# Interface mutations in a minibinder against a Pseudomonas HAD family phosphatase

The binder covers a patch of a Pseudomonas HAD family phosphatase made of helices, a short strand and adjoining loops, where exposed hydrophobic side chains lie among charged and polar ones.

Target sequence: MNVLFDCDGTLVDSERLAFDAFQRVAREALAIELTPEMWIEDFLGFTRAHCLERLAVHFGSALPDNLPQLIVSTLRPMLEAQLLAIPGAEETLRKIALPKFIVSNASVGHIEFVLGKAGLTEHFSSFHSPTAGKARPKPAPDVYLNAVADLGLTPAECIAVEDSVPGVQAAVAAGLTVIAFASQVPKHRLQTEGAHYVVENFSEIARVIEQICDARTQCAMPPLEAGALA

Starting binder, 86 residues: MPLSEEEARRAARELLEALRAQGSEKFLSKFLRRGLEAASEEEIAEEVEDFLWLAFGRDAPVYSDEQLQQIAEELAERYRRGEIRE

Structure prediction before any mutation:
């Protein structure tokens, strides 16, 4: 068994800071009030390019040319000054003896920056991102499928850990077992998207992984009909 | 406004040297391993910009998307020559 972790919002509290940065810029530059509901539905877990596209939809016209730079120049100092690991993340990662990997919509440079800031980089054997391969971002399953293939694994050998709607959608569509961490997204919403397990505390993830592994060793695999599944 | 070839090569060298000095060179090689054609121009620009921020923080030079693409191409050339370690 192998564990594929989302990064932002799952391991580090960066989604909270991103919401604050987008909200400030939207209010000041566009006269838009971003609500938590808008954030969860249209932004959380999506790429920067997607988020800018959605912001233009809410604005009702093309964004000012400098808006992407305003977002970046607002967010990056906040990440540098305020970013923390999700409570319990490092202790929980140490309890997970299984191989651990990152699967994220973010760039590789961003992943290293936030994990380095949180002191978590050394727990992960590799990073998998749309920018590091031919992959459509989440909610498409591509980043998960490519990560599984690159690692020489099958979807059945992998557990995904996610905090976002597009992330759960991607992992489910890739055929992985999904543990959702209900931080900003409500538990029932993540269940509706097909998460197999939903936890409200990161520290529970190690126990849930043990339960998944124990269930697999205790269950005889059902016979597969020859040729029917090929 | 594009960078000159010498400017792009210098920017790529300085970025590589800075990432190497802080132990982040392996992440740059991860990005470059599959070739730039594996990513969109927007993804390439975002990645190089994020590496600049990782290396230089608030002192990171600001480049246009076209200039970020040129820097990426110079980094890819260095990678193909074996100058960027895993």
């Amino acid at each position: 068994m192998n564990v594929l972790f989302d990064c932002d919002g799952t391991l580090v509290d960066s989604e909270r800071l991103a919401f604050d940065a987008f909200q400030r810029v939207a209010r000041e530059a566009l006269a838009i009030e971003l609500t938590p509901e808008m954030w969860i539905e249209d932004f959380l877990g999506f790429t920067r390019a997607h988020c800018l596209e959605r912001l233009a939809v809410h604005f009702g016209s093309a964004l000012p040319d400098n808006l992407p730079q305003l977002i970046v120049s607002t967010l990056r100092p906040m990440l540098e000054a305020q970013l923390l690991a999700i409570p319990g993340a490092e202790e929980t990662l140490r309890k997970i003896a299984l191989p651990k990997f990152i699967v994220s919509n973010a760039s590789v440079g961003h992943i290293e920056f936030v994990l380095g800031k949180a002191g978590l980089t050394e727990h992960f054997s590799s990073f998998h991102s749309p920018t590091a391969g031919k992959a459509r971002p989440k909610p498409a399953p591509d980043v998960y499928l490519n990560a599984v293939a690159d690692l020489g694994l099958t979807p059945a050998e992998c557990i995904a850990v996610e905090d976002s709607v597009p992330g759960v959608q991607a992992a489910v569509a890739a055929g992985l077992t999904v543990i959702a961490f209900a931080s900003q997204v409500p538990k029932h919403r993540l269940q509706t998207e097909g998460a197999h397990y939903v936890v409200e505390n990161f520290s529970e993830i190690a126990r849930v992984i043990e339960q998944i592994c124990d269930a697999r060793t205790q269950c005889a695999m059902p016979p597969l009909e020859a040729g029917a599944l090929a | 406004m594009p960078l000159s070839e010498e400017e792009a090569r210098r920017a790529a060298r300085e970025l590589l040297e800075a990432l190497r000095a802080q132990g982040s060179e392996k992440f740059l090689s991860k990005f470059l391993r599959r070739g730039l054609e594996a990513a969109s121009e927007e993804e390439i620009a975002e990645e190089v910009e994020d590496f600049l921020w990782l290396a230089f923080g608030r002192d990171a030079p600001v480049y246009s998307d076209e200039q970020l693409q040129q820097i990426a191409e110079e980094l890819a050339e260095r990678y193909r020559r074996g100058e960027i370690r895993e």

The binder's third helix lies across the target's Ser107, Val108, Gly109 and Phe113 and forms salt bridges with its Arg48 and Arg76. The binder's second helix reaches Phe127 on the target's strand. All structures and binding outcomes described here are computed predictions, and none has been measured.

1. E47D+F51N scores far below the starting design, which is retained. In the binder's third helix, Glu47 hydrogen-bonds to target Thr131 and the backbone of Val108 and Gly109, while Phe51 rests against the latter two residues. The mutant has no reliable pose. Shorter reach and lost hydrophobic surface are both plausible causes.

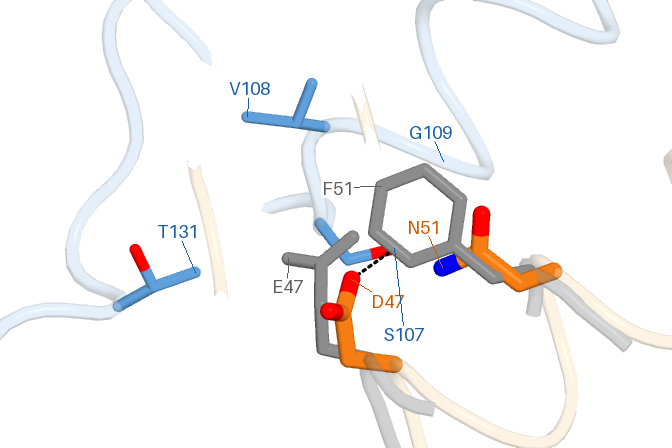
E47D+F51N near target Ser107, Val108, Gly109 and Thr131, with old side chains gray, new ones orange and target residues blue. Dashes in these pictures mark polar contacts in a single prediction; a bond that most other predictions lack is treated as absent in the text.

2. With E43H+W53Y, predicted affinity rises, and both third-helix mutations are carried forward. His43 trades contact with target Thr131 for packing and a backbone hydrogen bond at Pro130. Tyr53 lies against target Arg76 and Phe113, as tryptophan does, but adds hydrogen bonds to Glu80 and the Arg76 backbone. Either mutation could supply the gain.

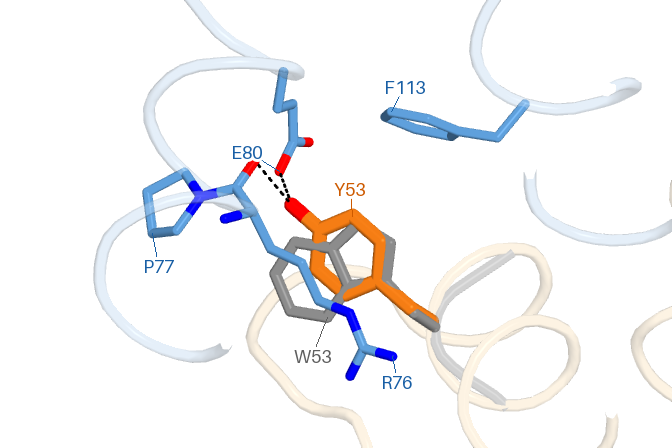
W53Y beside target Arg76, Pro77, Glu80 and Phe113.

3. F31V+Y53D is predicted to diminish binding greatly and is dropped. Before mutation, Phe31 in the binder's second helix touches target Thr131, and Tyr53 covers target Arg76 and Phe113. Afterward, the binder cannot be placed with confidence, perhaps because two small side chains cannot fill the space of two rings.

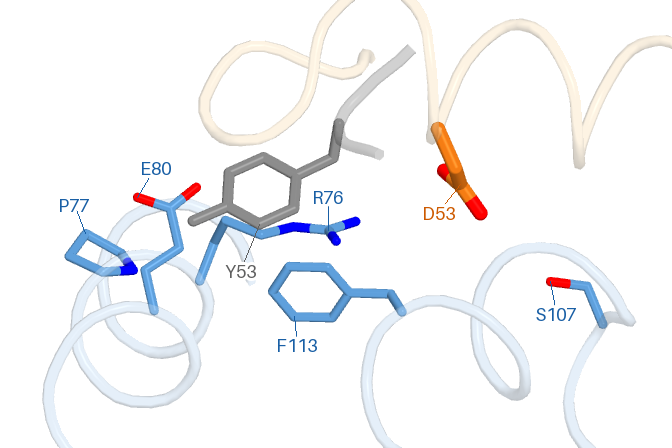
Y53D with target Arg76, Glu80 and Phe113.

4. Predicted affinity falls steeply with E49R+Y53W, so neither mutation is kept. Glu49, in the binder's third helix, forms salt bridges with target Arg48 and Arg76, and an arginine here would face like charges. No dependable complex emerges, but since the starting design accommodates Trp53, repulsion is the likelier explanation.

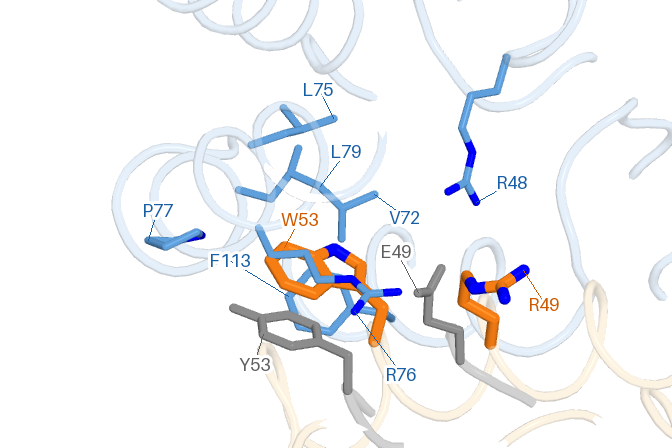
E49R+Y53W laid onto the earlier design's pose, near target Arg48, Arg76 and Phe113.

5. L54K+V62S scores far below the best design so far. The binder's Leu54, in the third helix, sits against target Glu112 and Phe113, whereas its loop residue Val62 makes no consistent contact. The mutant's placement is uncertain. Putting a charge into the leucine's packing site may be responsible, although an effect of Ser62 cannot be excluded.

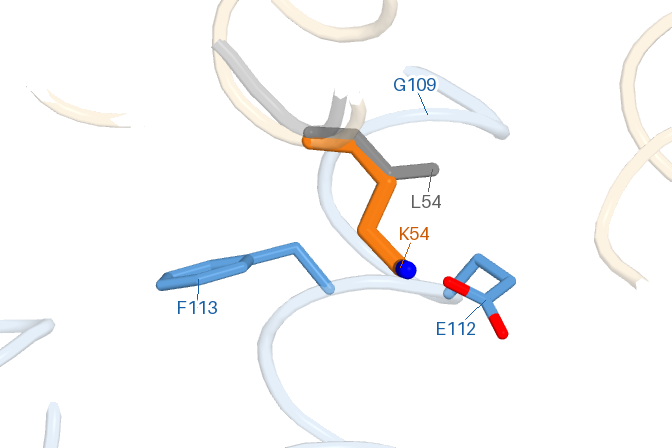
L54K beside target Gly109, Glu112 and Phe113.

6. The modelled interface improves with K30F, which is carried forward. Lys30, in the binder's second helix, only grazes target Phe127, whereas phenylalanine lies against Val108, Ser126 and Phe127. This added hydrophobic packing apparently outweighs the loss of a salt bridge and a hydrogen bond to target Arg76. The binder's Phe27 also exchanges contact with target Val108 for Thr121.

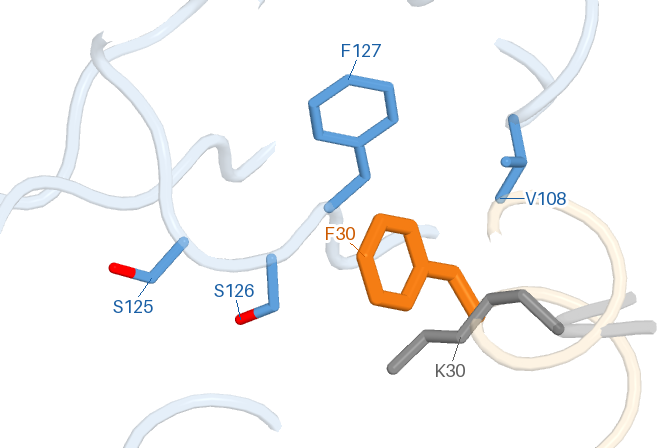
K30F with target Val108, Ser125, Ser126 and Phe127.

7. With E47I alone, predicted affinity is much lower, and glutamate stays. Isoleucine's side chain cannot reproduce the hydrogen bonds from binder Glu47 to the backbone of target Val108 and Gly109, and no convincing pose remains. Exposed backbone amides at the start of a helix suit a carboxylate, which probably explains the preference.

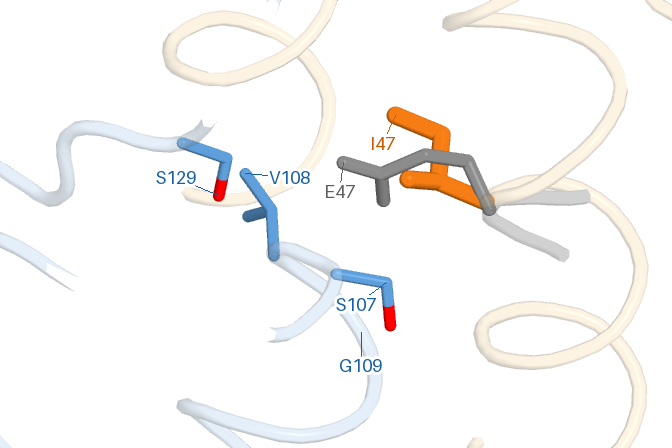
E47I overlaid on the earlier design's pose, near target Ser107, Val108 and Gly109.

8. R34A leaves predicted affinity essentially unchanged and is not adopted. From a binder loop, Arg34 contacts target Ala132 and Asn146 and forms a salt bridge with Asp150, while alanine merely brushes Ala132 and Gly133. The bridge seems to add little, as is common for ion pairs exposed to water.

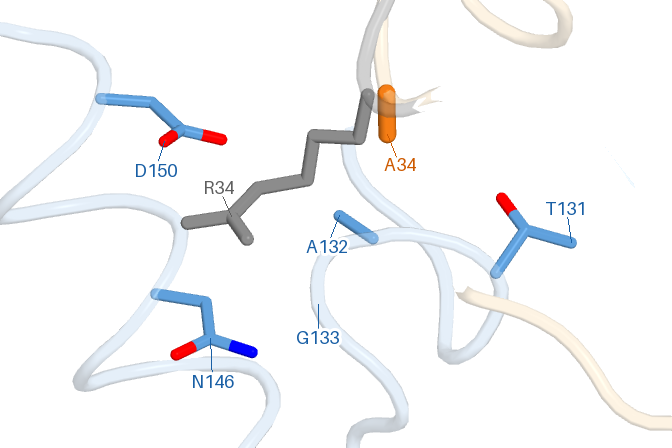
R34A near target Ala132, Gly133, Asn146 and Asp150.

9. H43E scores level with the best design so far, which keeps its histidine. The restored glutamate gives up the packing and hydrogen bond at target Pro130 and touches Thr131 instead. The binder's Phe31 and Arg34 gain contacts with target Thr131 and Gly133, respectively, so the exchanges appear to balance.

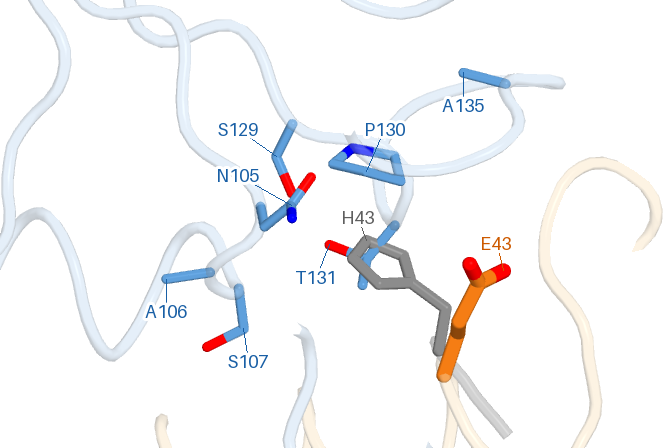
H43E beside target Ser129, Pro130 and Thr131.

10. Under F27W+E47I, the modelled interface deteriorates severely, and the pair is discarded. Phe27, in the binder's second helix, normally nestles against target Glu112, Thr121 and Phe127, but the mutant has no trustworthy pose. Removing the binder's Glu47 is already very costly alone, so this result says little about tryptophan.

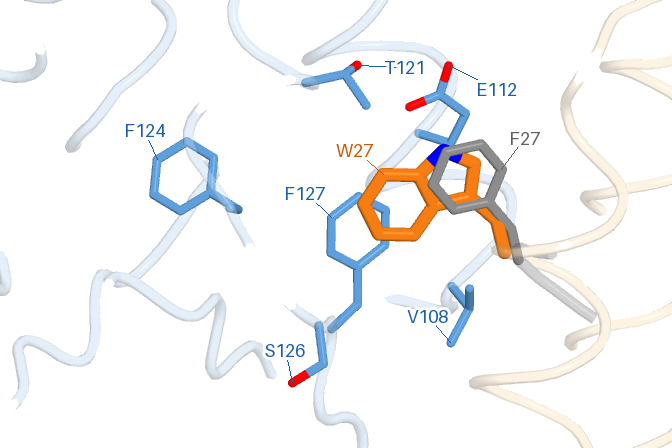
F27W laid onto the earlier design's pose, among target Glu112, Thr121 and Phe127.

11. E47I+Y53Q makes predicted affinity fall sharply and is set aside. The binder loses its carboxylate at the target backbone, along with the tyrosine that contacts target Arg76, Phe113 and Glu80. Its position becomes uncertain, though E47I could account for that without any harm from glutamine.

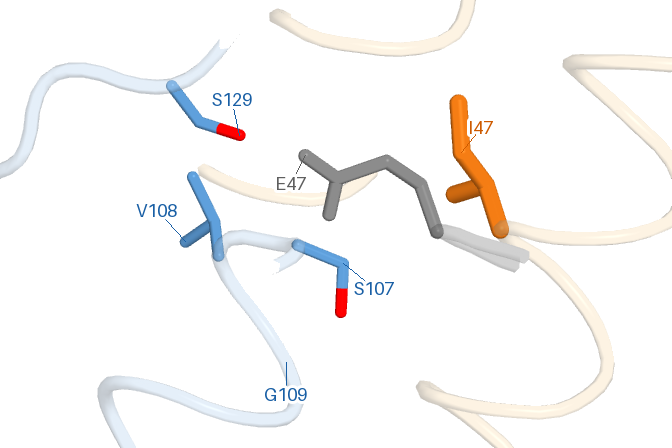
E47I with target Ser107, Val108, Gly109 and Ser129.

12. For R34Q+E47M, predicted affinity is far lower, and neither mutation is retained. No well-defined complex results. Methionine approximates glutamate's length but lacks its oxygens for bonding to the backbone of target Val108 and Gly109. Since binder position 34 tolerates alanine, Met47 is the more probable cause.

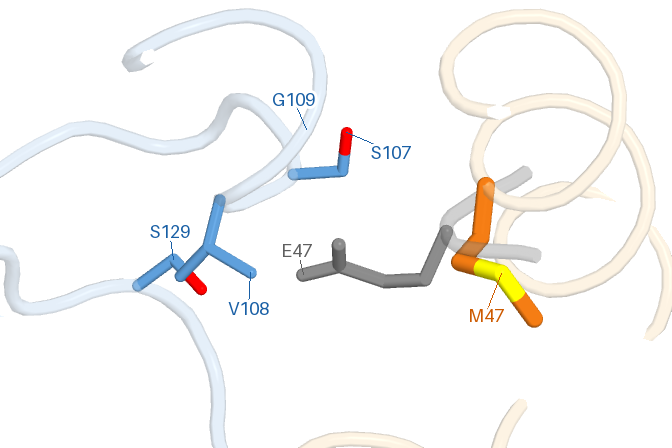
E47M near target Ser107, Val108 and Gly109.

13. F30R+H43E scores far below the best design so far. The binder's Arg30 hydrogen-bonds to the backbone of target Phe127 but loses the ring's packing against Val108, Ser126 and Phe127. Binder Glu43 again touches target Thr131 in place of Pro130. Because H43E alone is neutral, the loss points to the arginine.

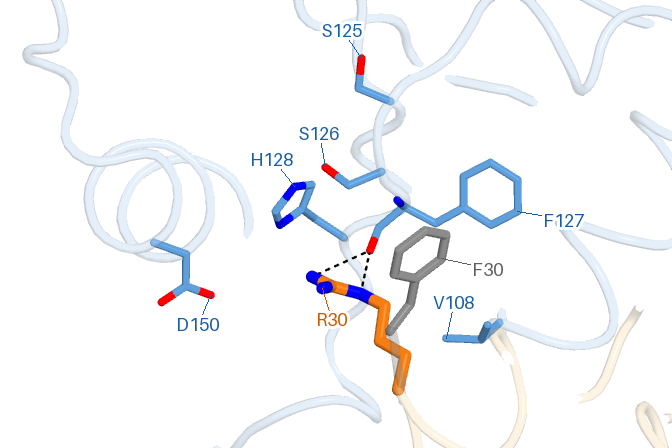
F30R beside target Val108, Ser126 and Phe127.

14. Predicted affinity holds about steady with F30Q+R34A, which is not carried forward. The binder's Gln30 hydrogen-bonds to the backbone of target Phe127 and, unlike arginine, stays against Val108, while its Ala34 scarcely reaches target Ala132. Position 30 may therefore need an uncharged side chain that covers target Val108 more than it needs a ring.

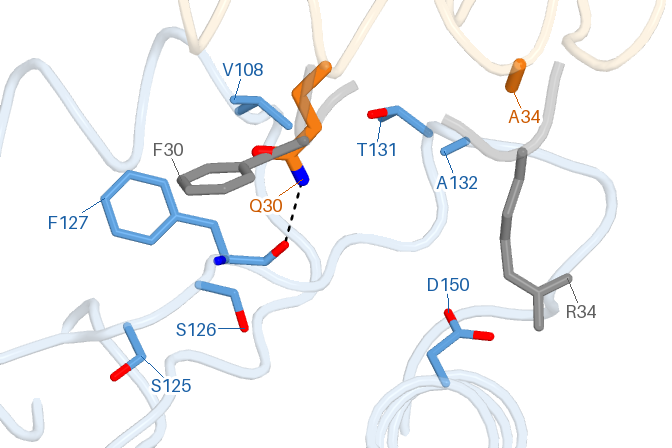
F30Q+R34A with target Val108, Phe127, Ala132 and Asp150.

15. F27W+L54H is predicted to diminish binding substantially and is rejected. The binder's Trp27 keeps phenylalanine's partners, adding contact with target Ser126 and a hydrogen bond to Glu112. Its His54 still meets target Glu112 and Phe113. These local contacts do not explain the decline. Elsewhere, binder Glu46 loses its salt bridge to target Arg48, and binder Asp50 its packing against target Ser107, which may contribute.

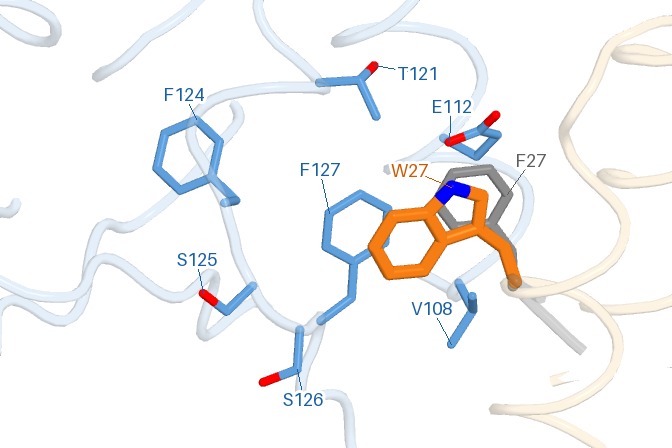
F27W among target Glu112, Thr121, Ser126 and Phe127.

16. With F30R+F51I, the modelled interface deteriorates greatly, so both phenylalanines stay. Each ring contacts target Val108, and binder Phe51 also covers target Gly109. Without them, no credible pose is found. Arg30 is already suspect from mutant 13, leaving isoleucine's share unknown.

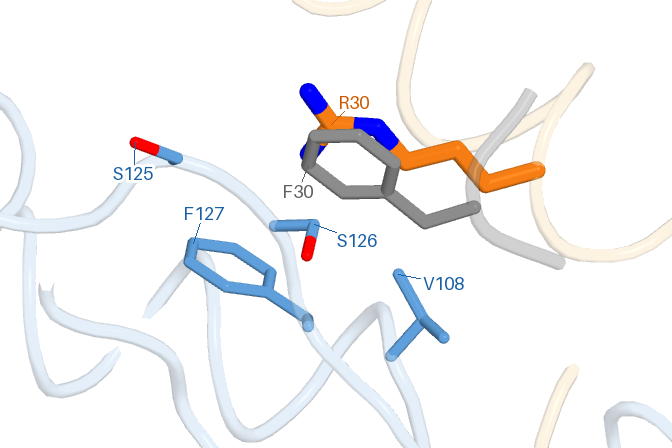
F30R near target Val108, Ser125, Ser126 and Phe127.

17. R34G+H43E is predicted to boost binding, and both mutations are kept. Gly34 gives up the salt bridge to target Asp150 and only skims Ala132, while Glu43 exchanges target Pro130 for Thr131. Binder Glu49 gains a salt bridge to target Arg48, and binder Asp50 shifts its packing from target Ser107 to His110. Since H43E and R34A are each neutral, glycine's flexibility may let the loop settle differently, possibly in concert with Glu43.

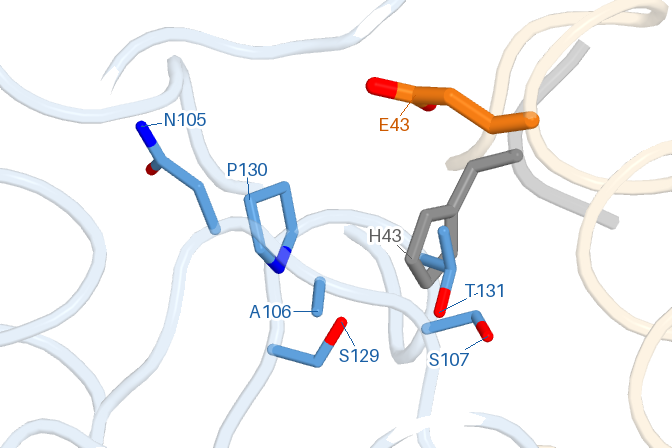
H43E with target Ser107, Pro130 and Thr131.

The best design overall is mutant 17, which differs from the start by K30F+R34G+W53Y, position 43 having returned to glutamate. Its predicted affinity is far higher than the starting design's, and its interface is modelled with confidence.

Final binder: MPLSEEEARRAARELLEALRAQGSEKFLSFFLRGGLEAASEEEIAEEVEDFLYLAFGRDAPVYSDEQLQQIAEELAERYRRGEIRE

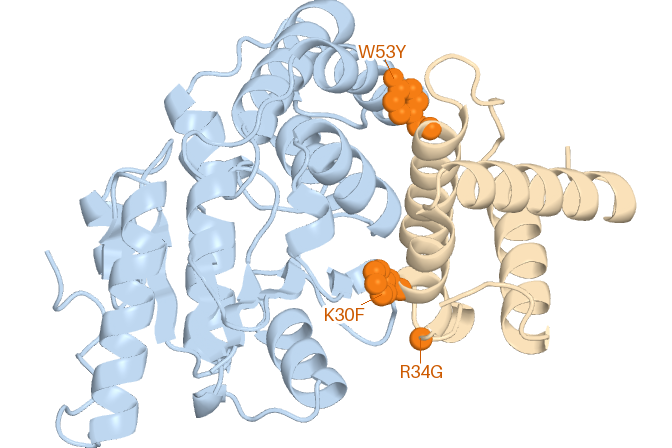
The final complex, with the target pale blue, the binder pale orange and side chains that differ from the start as orange spheres.

Against this target, the predictions favor a third helix that combines acidic and hydrophobic side chains. The clearest preference is for binder Glu47, which hydrogen-bonds to the backbone of target Val108 and Gly109. Every mutant replacing it scores far lower. The binder's Glu46, Glu49 and Asp50 complement target Arg48 and Arg76, while its Phe51, Tyr53 and Leu54 cover the surface around target Val108 and Phe113.

In the binder's second helix, the predictions favor phenylalanine at 27, 30 and 31, with glutamine apparently tolerated at 30. Loop position 34 needs no salt bridge, and glycine there scores best alongside Glu43. Changes to avoid include positive charge at 30, 49 or 54 and smaller or more polar replacements for the rings at 31, 51 and 53, although most of that evidence comes from paired mutations.